# Tuning a minibinder against a Bacillota esterase

Target esterase: MIAEGKHIYIYGEKGKAAPLIVMNTFQGNGSDVYSALCTIAEKELNLAVISDINWNEEMSPWECAPLYKNDSPYTGGADKYLDKLTGSIIPAIKAELGAEPEYTAIAGYSLGGLFAIYSLYRTDVFSRAVSASGSMWYPSFLEYAEKNNFGKMPSRVYFSLGDREARTRNALLSTVEDKTGKVYDQYKNKGIETTFEMNPGNHFKDADLRLAKGIAWILK

Starting binder, 64 residues: MKSILKKMLKILENKGQQDMLKRLKRIINDDDDVDEDFEKIMDKLDDHTDDELKMVREMLKEFI

The two are predicted to dock like this:
């Protein structure tokens, strides 16, 4: 289906009150994530993959200088996209499903993982979240999370990283493990059910499996 | 993401971008010099006006 100029791919049996997991992706249809979920998840779900995201704009909470000299900047369009996501896209997904979900959760990889966590402060739509290799290094994000309240207190939040992700000469990216750990500690201290899983490899390894493991964990 | 990585590899191969192809393969295989390979790929992609190579540039940024 198409909503707000995005291709949307919906997986799982329709017409049930299963949990709805929303996942933003740059390109593709998320079939590899769903295939991995089918092998490890113990509960039924609907996975809705929203593709064709304007990545550096729609996943970023505020402007940020590029990480590398020749990169495109992050332009801070996440609030605008979240309005479309909650006001138009998710309602259209629910209409296509034909049943009210048990709950709605958000999942994402990398900058999409940052958006997933950021959304918990900006809307009350998501009761659970997955940040797989999420960009918790994002300038001022840890401070934002420390100073701001949730739109609604989430019940389960999953964090993961690859164990080589902080091994970088980039001064911001090298902070990712420390900053992810600090967001995780904050949530744990607030009584949110949460975990921080370290996976083997760099940022590029097993992204679909990392997402699937996080989604399977929040379904418990 | 696996399919996104495969698409990038295919585009780089089809466009004859052998240096970037080798570097991306090393990144995927979790070699120790990921920073250098990533920086070199981004630098080379910045010099291209080809629409598919511009797409590869955006795809790589998704992983940051």
């Amino acid at each position: 289906m198409i909503a707000e100029g995005k291709h949307i791919y919906i997986y799982g049996e329709k017409g049930k009150a299963a949990p709805l997991i929303v996942m933003n992706t740059f390109q593709g249809n998320g079939s590899d994530v769903y295939s991995a979920l089918c092998t490890i998840a113990e509960k039924e779900l609907n996975l809705a993959v929203i593709s064709d995201i304007n990545w550096n704009e729609e996943m970023s909470p505020w402007e940020c200088a590029p990480l590398y000299k020749n990169d495109s900047p992050y332009t801070g369009g996440a609030d605008k996209y979240l309005d479309k996501l909650t006001g138009s896209i998710i309602p259209a997904i629910k209409a296509e499903l034909g049943a009210e979900p048990e709950y709605t959760a958000i999942a994402g990889y990398s900058l999409g993982g940052l958006f997933a966590i950021y959304s918990l402060y900006r809307t009350d739509v998501f009761s659970r979240a997955v940040s797989a290799s999420g960009s918790m290094w994002y300038p001022s994000f840890l401070e934002y999370a420390e100073k701001n309240n949730f739109g609604k207190m989430p019940s389960r939040v999953y964090f993961s990283l690859g164990d080589r992700e902080a091994r970088t000469r980039n001064a911001l990216l090298s902070t990712v493990e420390d900053k992810t750990g600090k967001v995780y500690d904050q949530y744990k201290n607030k009584g949110i059910e949460t975990t921080f899983e370290m996976n083997p490899g760099n940022h590029f390894k097993d992204a679909d499996l990392r997402l699937a493991k996080g989604i399977a964990w929040i379904l418990k | 993401m696996k399919s996104i990585l495969k698409k990038m590899l295919k585009i780089l191969e089809n466009k004859g971008q052998q240096d970037m192809l080798k570097r991306l393969k090393r990144i995927i295989n979790d070699d120790d010099d990921v920073d250098e390979d990533f920086e070199k790929i981004m630098d080379k992609l910045d010099d291209h006006t080809d629409d598919e190579l511009k797409m590869v540039r955006e795809m790589l940024k998704e992983f940051i």

The site is mostly loops. The target offers aromatic side chains (F26, W55, Y68, Y109, F204), basic ones (R164, R167, R169, K205) and acidic ones (D32, D71, D208). Every structure and binding outcome here comes from computation, not experiment. Below, residues belong to the binder unless marked as the target's.

## Helix 4 and the surrounding contacts

Problem 1. By your best estimate, does V34R/R57G strengthen, weaken or preserve binding?

Solution. Preserves it, by this estimate, and the starting design remains the running best. Position 34 only grazes target N202 either way. G57 gives up a hydrogen bond to target N70 and a salt bridge to target D71, suggesting that both are dispensable or offset elsewhere.

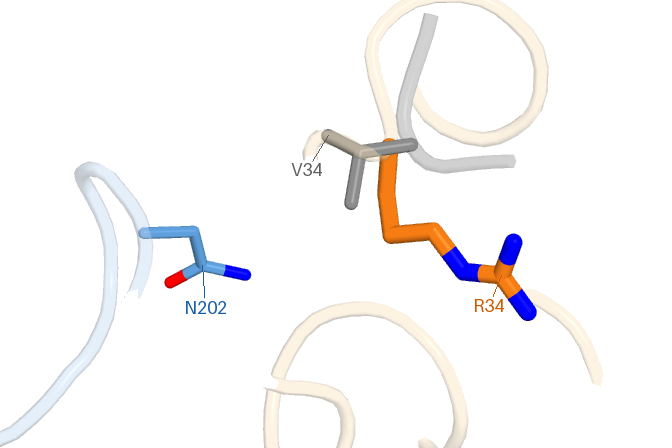
V34R beside target N202, with the old side chain gray, the new orange and target residues blue. Each close-up shows one of several predicted models, with close polar atoms joined by dashes; a bond that most other predictions lack is treated as absent in the text.

Problem 2. Classify I27T/R57Y/M59I as affinity-enhancing, affinity-reducing or neutral.

Solution. Sharply affinity-reducing, as predicted. I27 originally rests against target F204, and M59 against target F26 and Q27. The variant cannot be placed reliably, so contacts cannot identify the culprit.

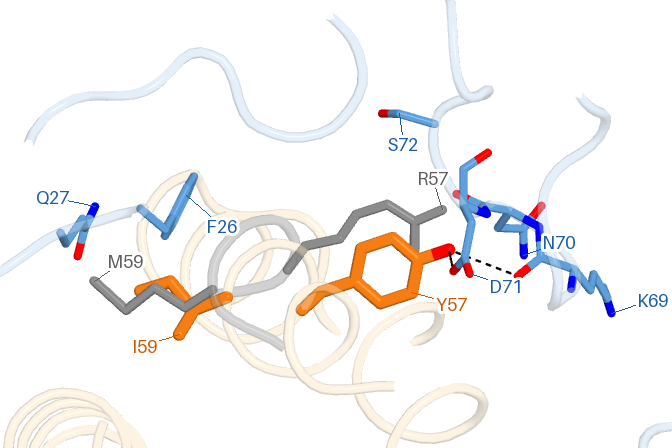
R57Y/M59I near target F26, Q27, N70 and D71.

Problem 3. Is M1W/D32V/R57Y predicted to improve on the running best?

Solution. No, a step backward. W1 still meets target Y109 and A207 and adds target W55. However, V32 and Y57 lose salt bridges to target R164 and D71 respectively, which may outweigh the new packing.

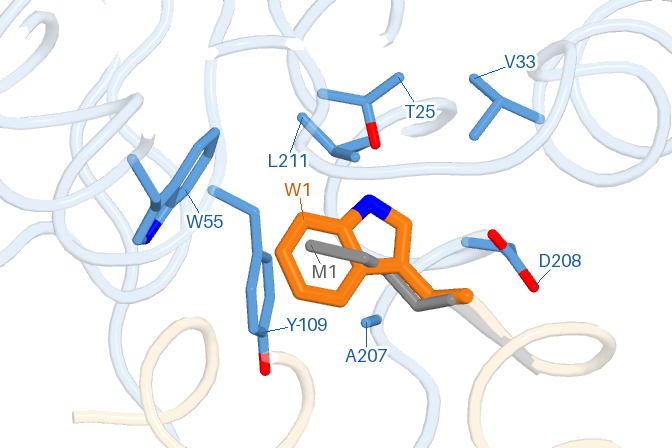
M1W among target W55, Y109, A207 and D208.

Problem 4. I need a binder at least as good as the running best. Does E39G/F63L clear that bar?

Solution. No, it is predicted to fall short. G39 loses contact with target Y68, while L63 still touches target F204. Glycine may loosen helix 3, and leucine may cover that ring less well.

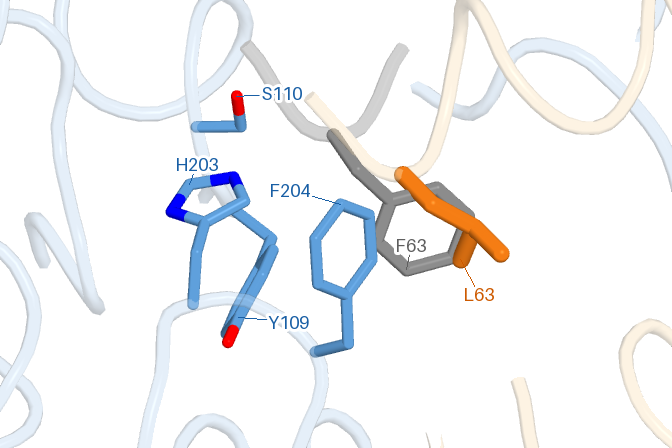
F63L beside target H203 and F204.

Problem 5. Does M42K make the binder less sticky?

Solution. Yes, less sticky in the model. Methionine only brushes target D71, whereas lysine forms a salt bridge with it. That gain does not explain the decline; partly burying a charge may cost more than the pairing returns.

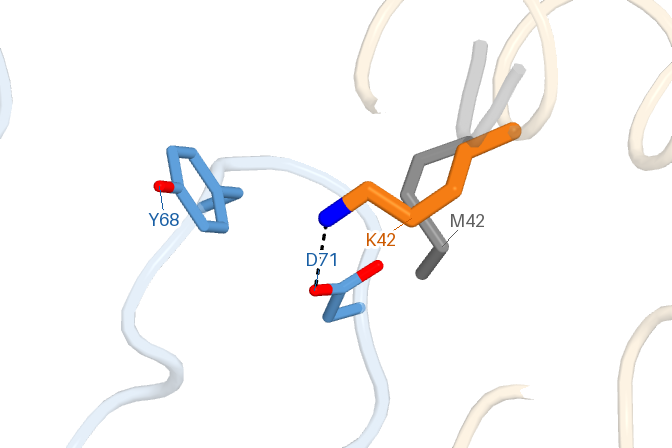
M42K near target Y68 and D71.

Problem 6. Would K7H/R57E be worth keeping for binding?

Solution. No, predicted binding declines. H7 loses a faint contact with target Q27. E57 loses the bonds to target N70 and D71, and its negative charge may repel that aspartate.

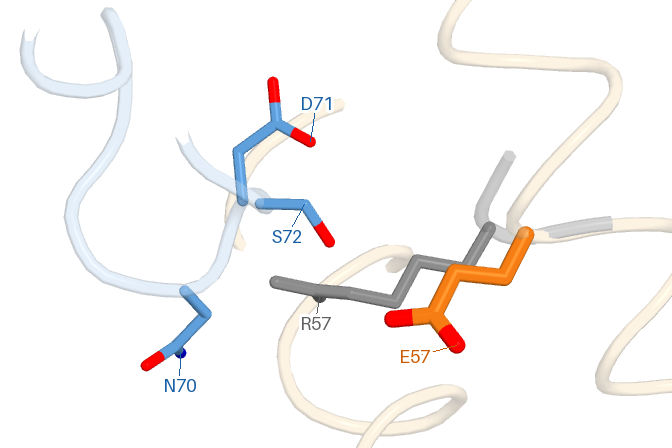
R57E near target N70, D71 and S72.

## The chain ends and the central loop

Problem 7. Would you estimate that M1F/D31G/R57A strengthens, weakens or preserves binding?

Solution. Strengthens, by this estimate, and it becomes the running best. F1 keeps methionine's contacts, reaches target V33 and L211, and hydrogen-bonds through its backbone to target D32. G31 hardly meets the target and A57 lets go of it. Better filling of a hydrophobic patch is a plausible cause, though this round does not isolate F1.

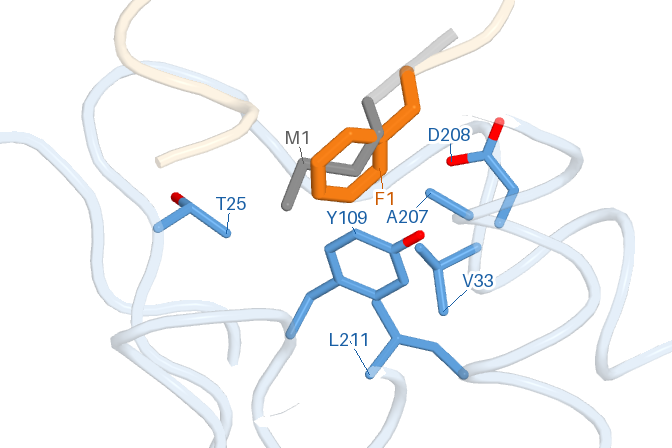
M1F among target V33, Y109, A207 and L211.

Problem 8. Is D35Y/F63A affinity-enhancing, affinity-reducing or neutral?

Solution. Strongly affinity-reducing in the prediction, with no dependable pose. Beforehand, D35 hydrogen-bonds to target T168 and F63 lies against target F204. Removing the ring of F63 may leave a cavity, but either edit could be responsible.

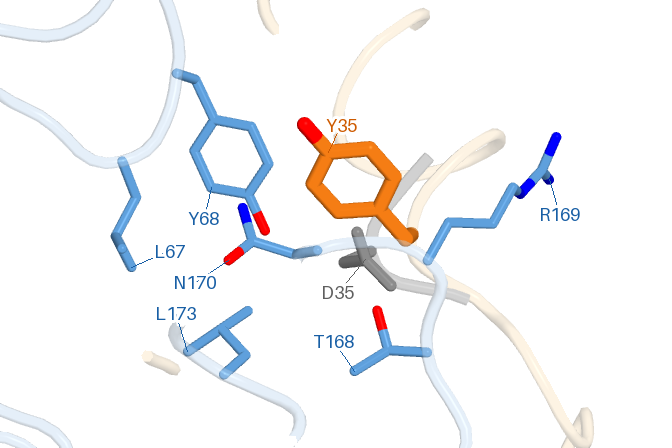
D35Y near target L67, T168 and L173.

Problem 9. Is D30I predicted to be an improvement?

Solution. No, a large step backward. D30 touches target G201 and bonds through its backbone to target R164, while I30 holds neither. E36 also loses its salt bridge to target R169. A branched hydrophobe probably suits this polar loop poorly.

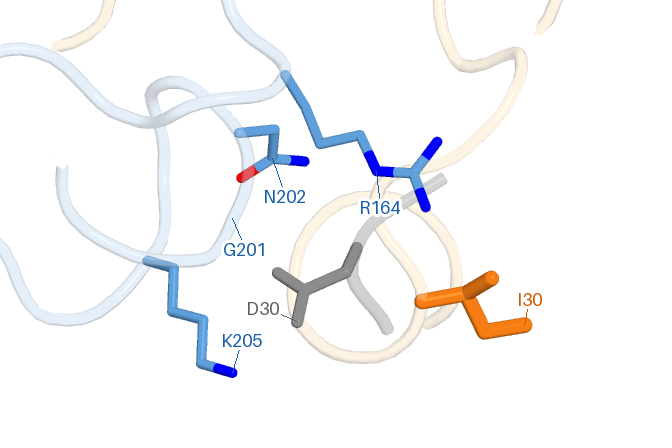
D30I near target R164, G201, N202 and K205.

Problem 10. Does M42Y at least match the running best?

Solution. No, its computed binding falls short. Y42 adds target N70 to methionine's contacts with target Y68 and D71, but V34 leaves target N202 and F204. The bulkier ring may nudge helix 3 out of place.

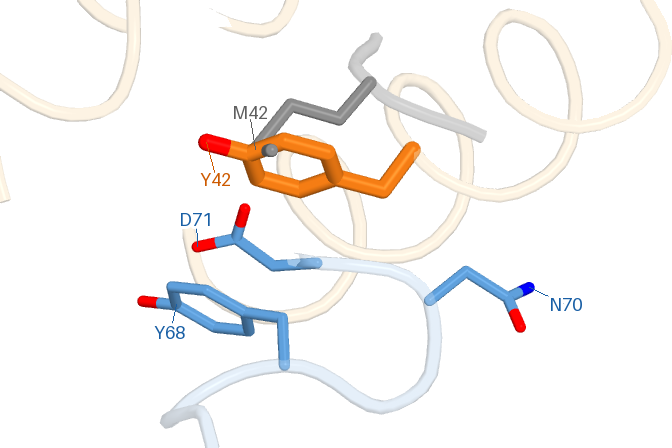
M42Y beside target Y68, N70 and D71.

Problem 11. With I27Y, does the binder become less sticky?

Solution. Yes, far less sticky by prediction. I27 packs against target F204 and offers a backbone hydrogen bond to target N202. The variant has no trustworthy placement, perhaps because tyrosine cannot fit the same space.

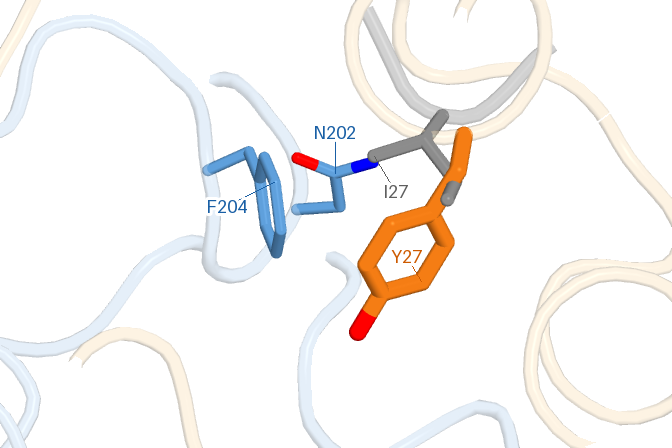
I27Y beside target N202 and F204.

Problem 12. If adopted, would E62V/I64Y be worth keeping?

Solution. No, modelled binding declines. V62 loses glutamate's hydrogen bonds to the backbone of target Q27 and G28. Y64 finds new packing, including target L67 and F204, but gives up backbone bonds to target S110 and L111. The packing apparently fails to repay these losses.

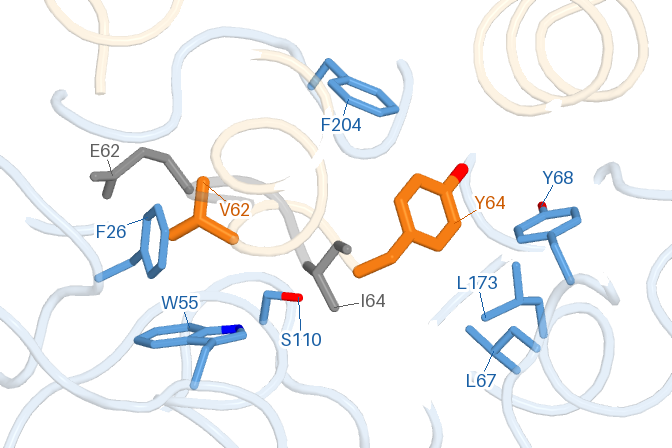
E62V/I64Y among target F26, W55, L67 and F204.

## Helices 3 and 4 against the target's loops

Problem 13. What is your estimate for V34A/E58A: stronger, weaker or unchanged binding?

Solution. Stronger, by this estimate, and both edits join the running best. A34 keeps valine's contacts with target N202 and F204, while A58 loses a hydrogen bond to target Q27. Elsewhere, K61 gains target W55 and the K2 backbone bonds to target D32. Small, helix-favoring alanines may help the binder settle, though their contributions cannot be separated.

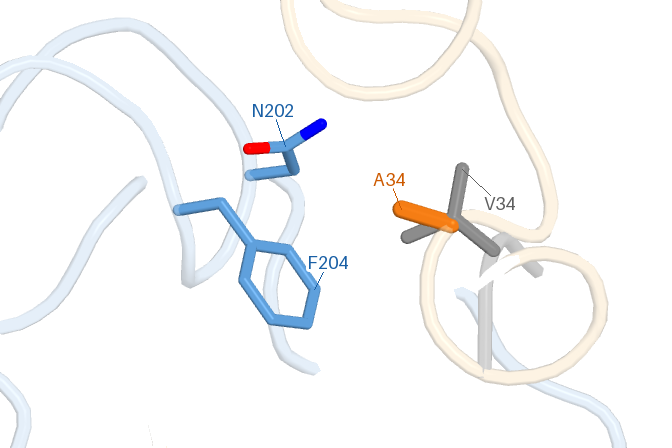
V34A beside target N202 and F204.

Problem 14. Classify the effect of D32Q/K61Y/E62I on affinity.

Solution. Heavily affinity-reducing, as modelled, and the binder shifts position. Q32 loses the salt bridge to target R164, Y61 the one to target D71, and I62 the hydrogen bonds to target Q27 and G28. Together, these polar links probably help orient the binder.

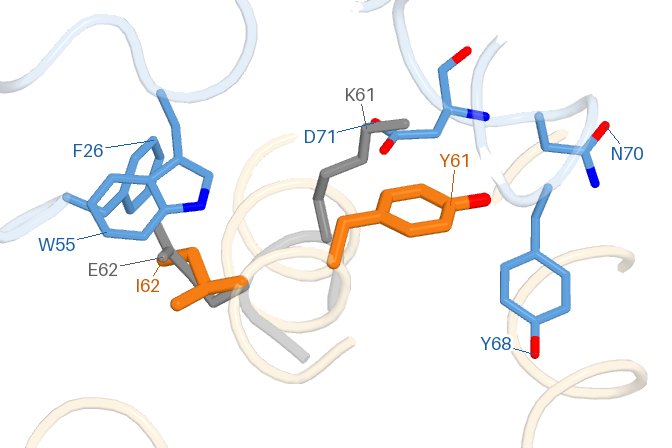
K61Y/E62I near target F26, W55 and D71, with the old binder laid onto the new pose.

Problem 15. Is D35F predicted to improve on the running best?

Solution. Yes, an improvement, and it is carried forward. F35 trades a hydrogen bond to target T168 for packing across target L67 and L173. D33 now bonds to target R167 and T168, and D32 pairs with target R167, although D30 loses contacts. The ring likely suits the leucines while its neighbors take over the polar work.

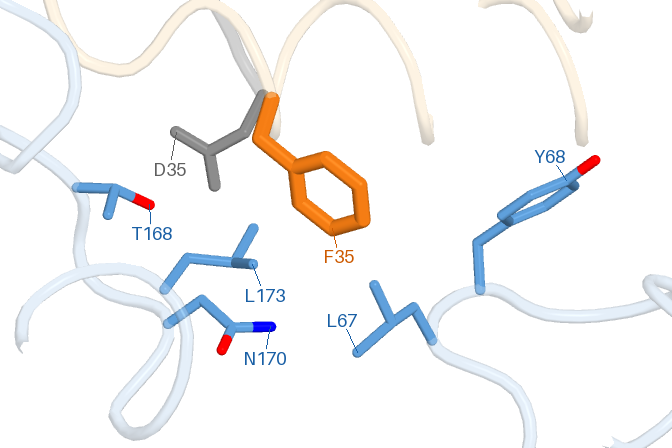
D35F near target L67, T168 and L173.

Problem 16. The running best sets the bar. Does D30N/D33N/I64Q clear it?

Solution. No, it falls short in the prediction. N30 loses the salt bridge to target K205, and N33 releases target R167, T168 and R169. Q64 keeps isoleucine's contacts, so the missing negative charges are the likelier cause.

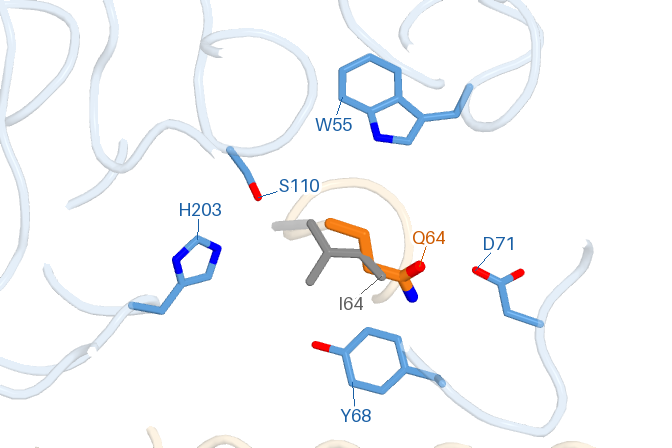
I64Q near target Y68, S110 and H203.

Problem 17. Does I27F/E39L leave the binder less sticky?

Solution. Yes, much less sticky in the model, and its position is uncertain. The edits replace side chains that meet target F204 and Y68 respectively. As with threonine and tyrosine, the shape at position 27 may be at fault, though E39L could contribute.

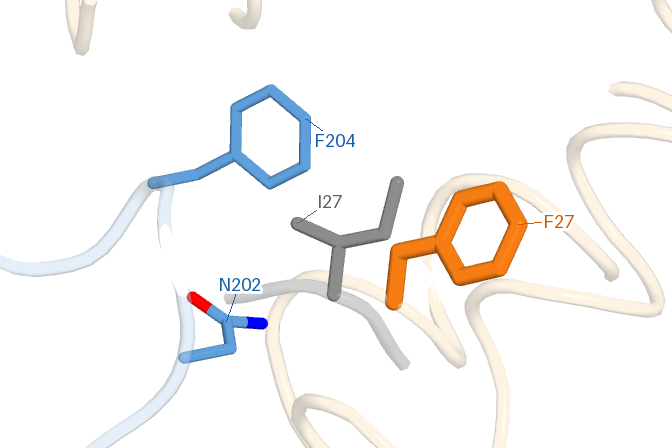
I27F beside target N202 and F204.

Problem 18. Would G31K/K61Q/E62D be worth adopting?

Solution. No, computed binding declines. K31 makes no lasting contact. Q61 keeps target F26 but loses target W55, N56 and D71, while D62 still bonds to target Q27 but no longer to target G28. Both charge and reach may matter here.

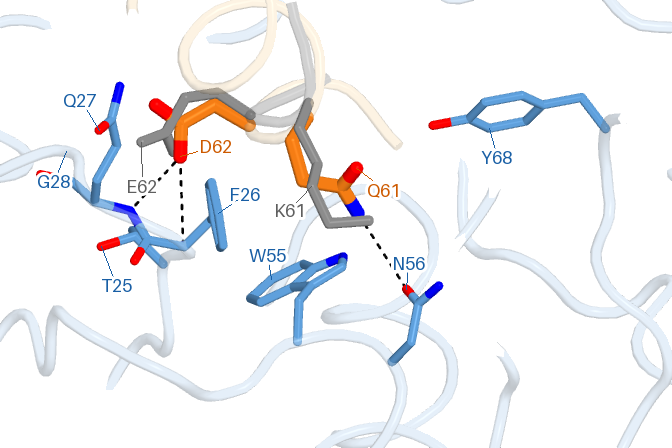
K61Q/E62D among target F26, Q27, G28, W55 and N56.

## The whole interface

The best design, from round 15, carries M1F/D31G/V34A/D35F/R57A/E58A. It is predicted to bind far better than the start, with a confidently modelled interface.

Final binder: FKSILKKMLKILENKGQQDMLKRLKRIINDGDDAFEDFEKIMDKLDDHTDDELKMVAAMLKEFI

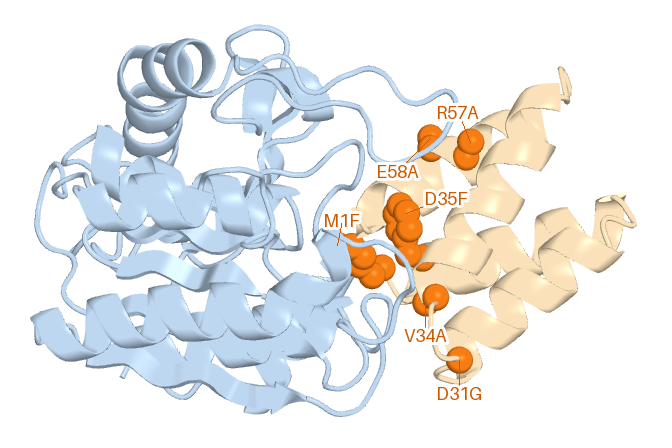
The final complex, with the target pale blue, the binder pale orange and side chains changed from the start as orange spheres.

The predictions favor well-fitted hydrophobic side chains: F1 against target V33, Y109 and L211; F35 against target L67 and L173; and I27, F38 and F63 around target F204. Alanine serves at 34, 57 and 58, although those edits, like M1F, are tested only in combination.

They also favor acidic residues at 30, 32 and 33 facing the target's basic side chains, lysine at 61 for target D71, glutamate at 62 for the backbone of target Q27 and G28, and backbone bonds from I64 to target S110 and L111. They argue against replacing I27, shrinking F63, putting lysine or tyrosine at 42, or stripping charge from the central loop.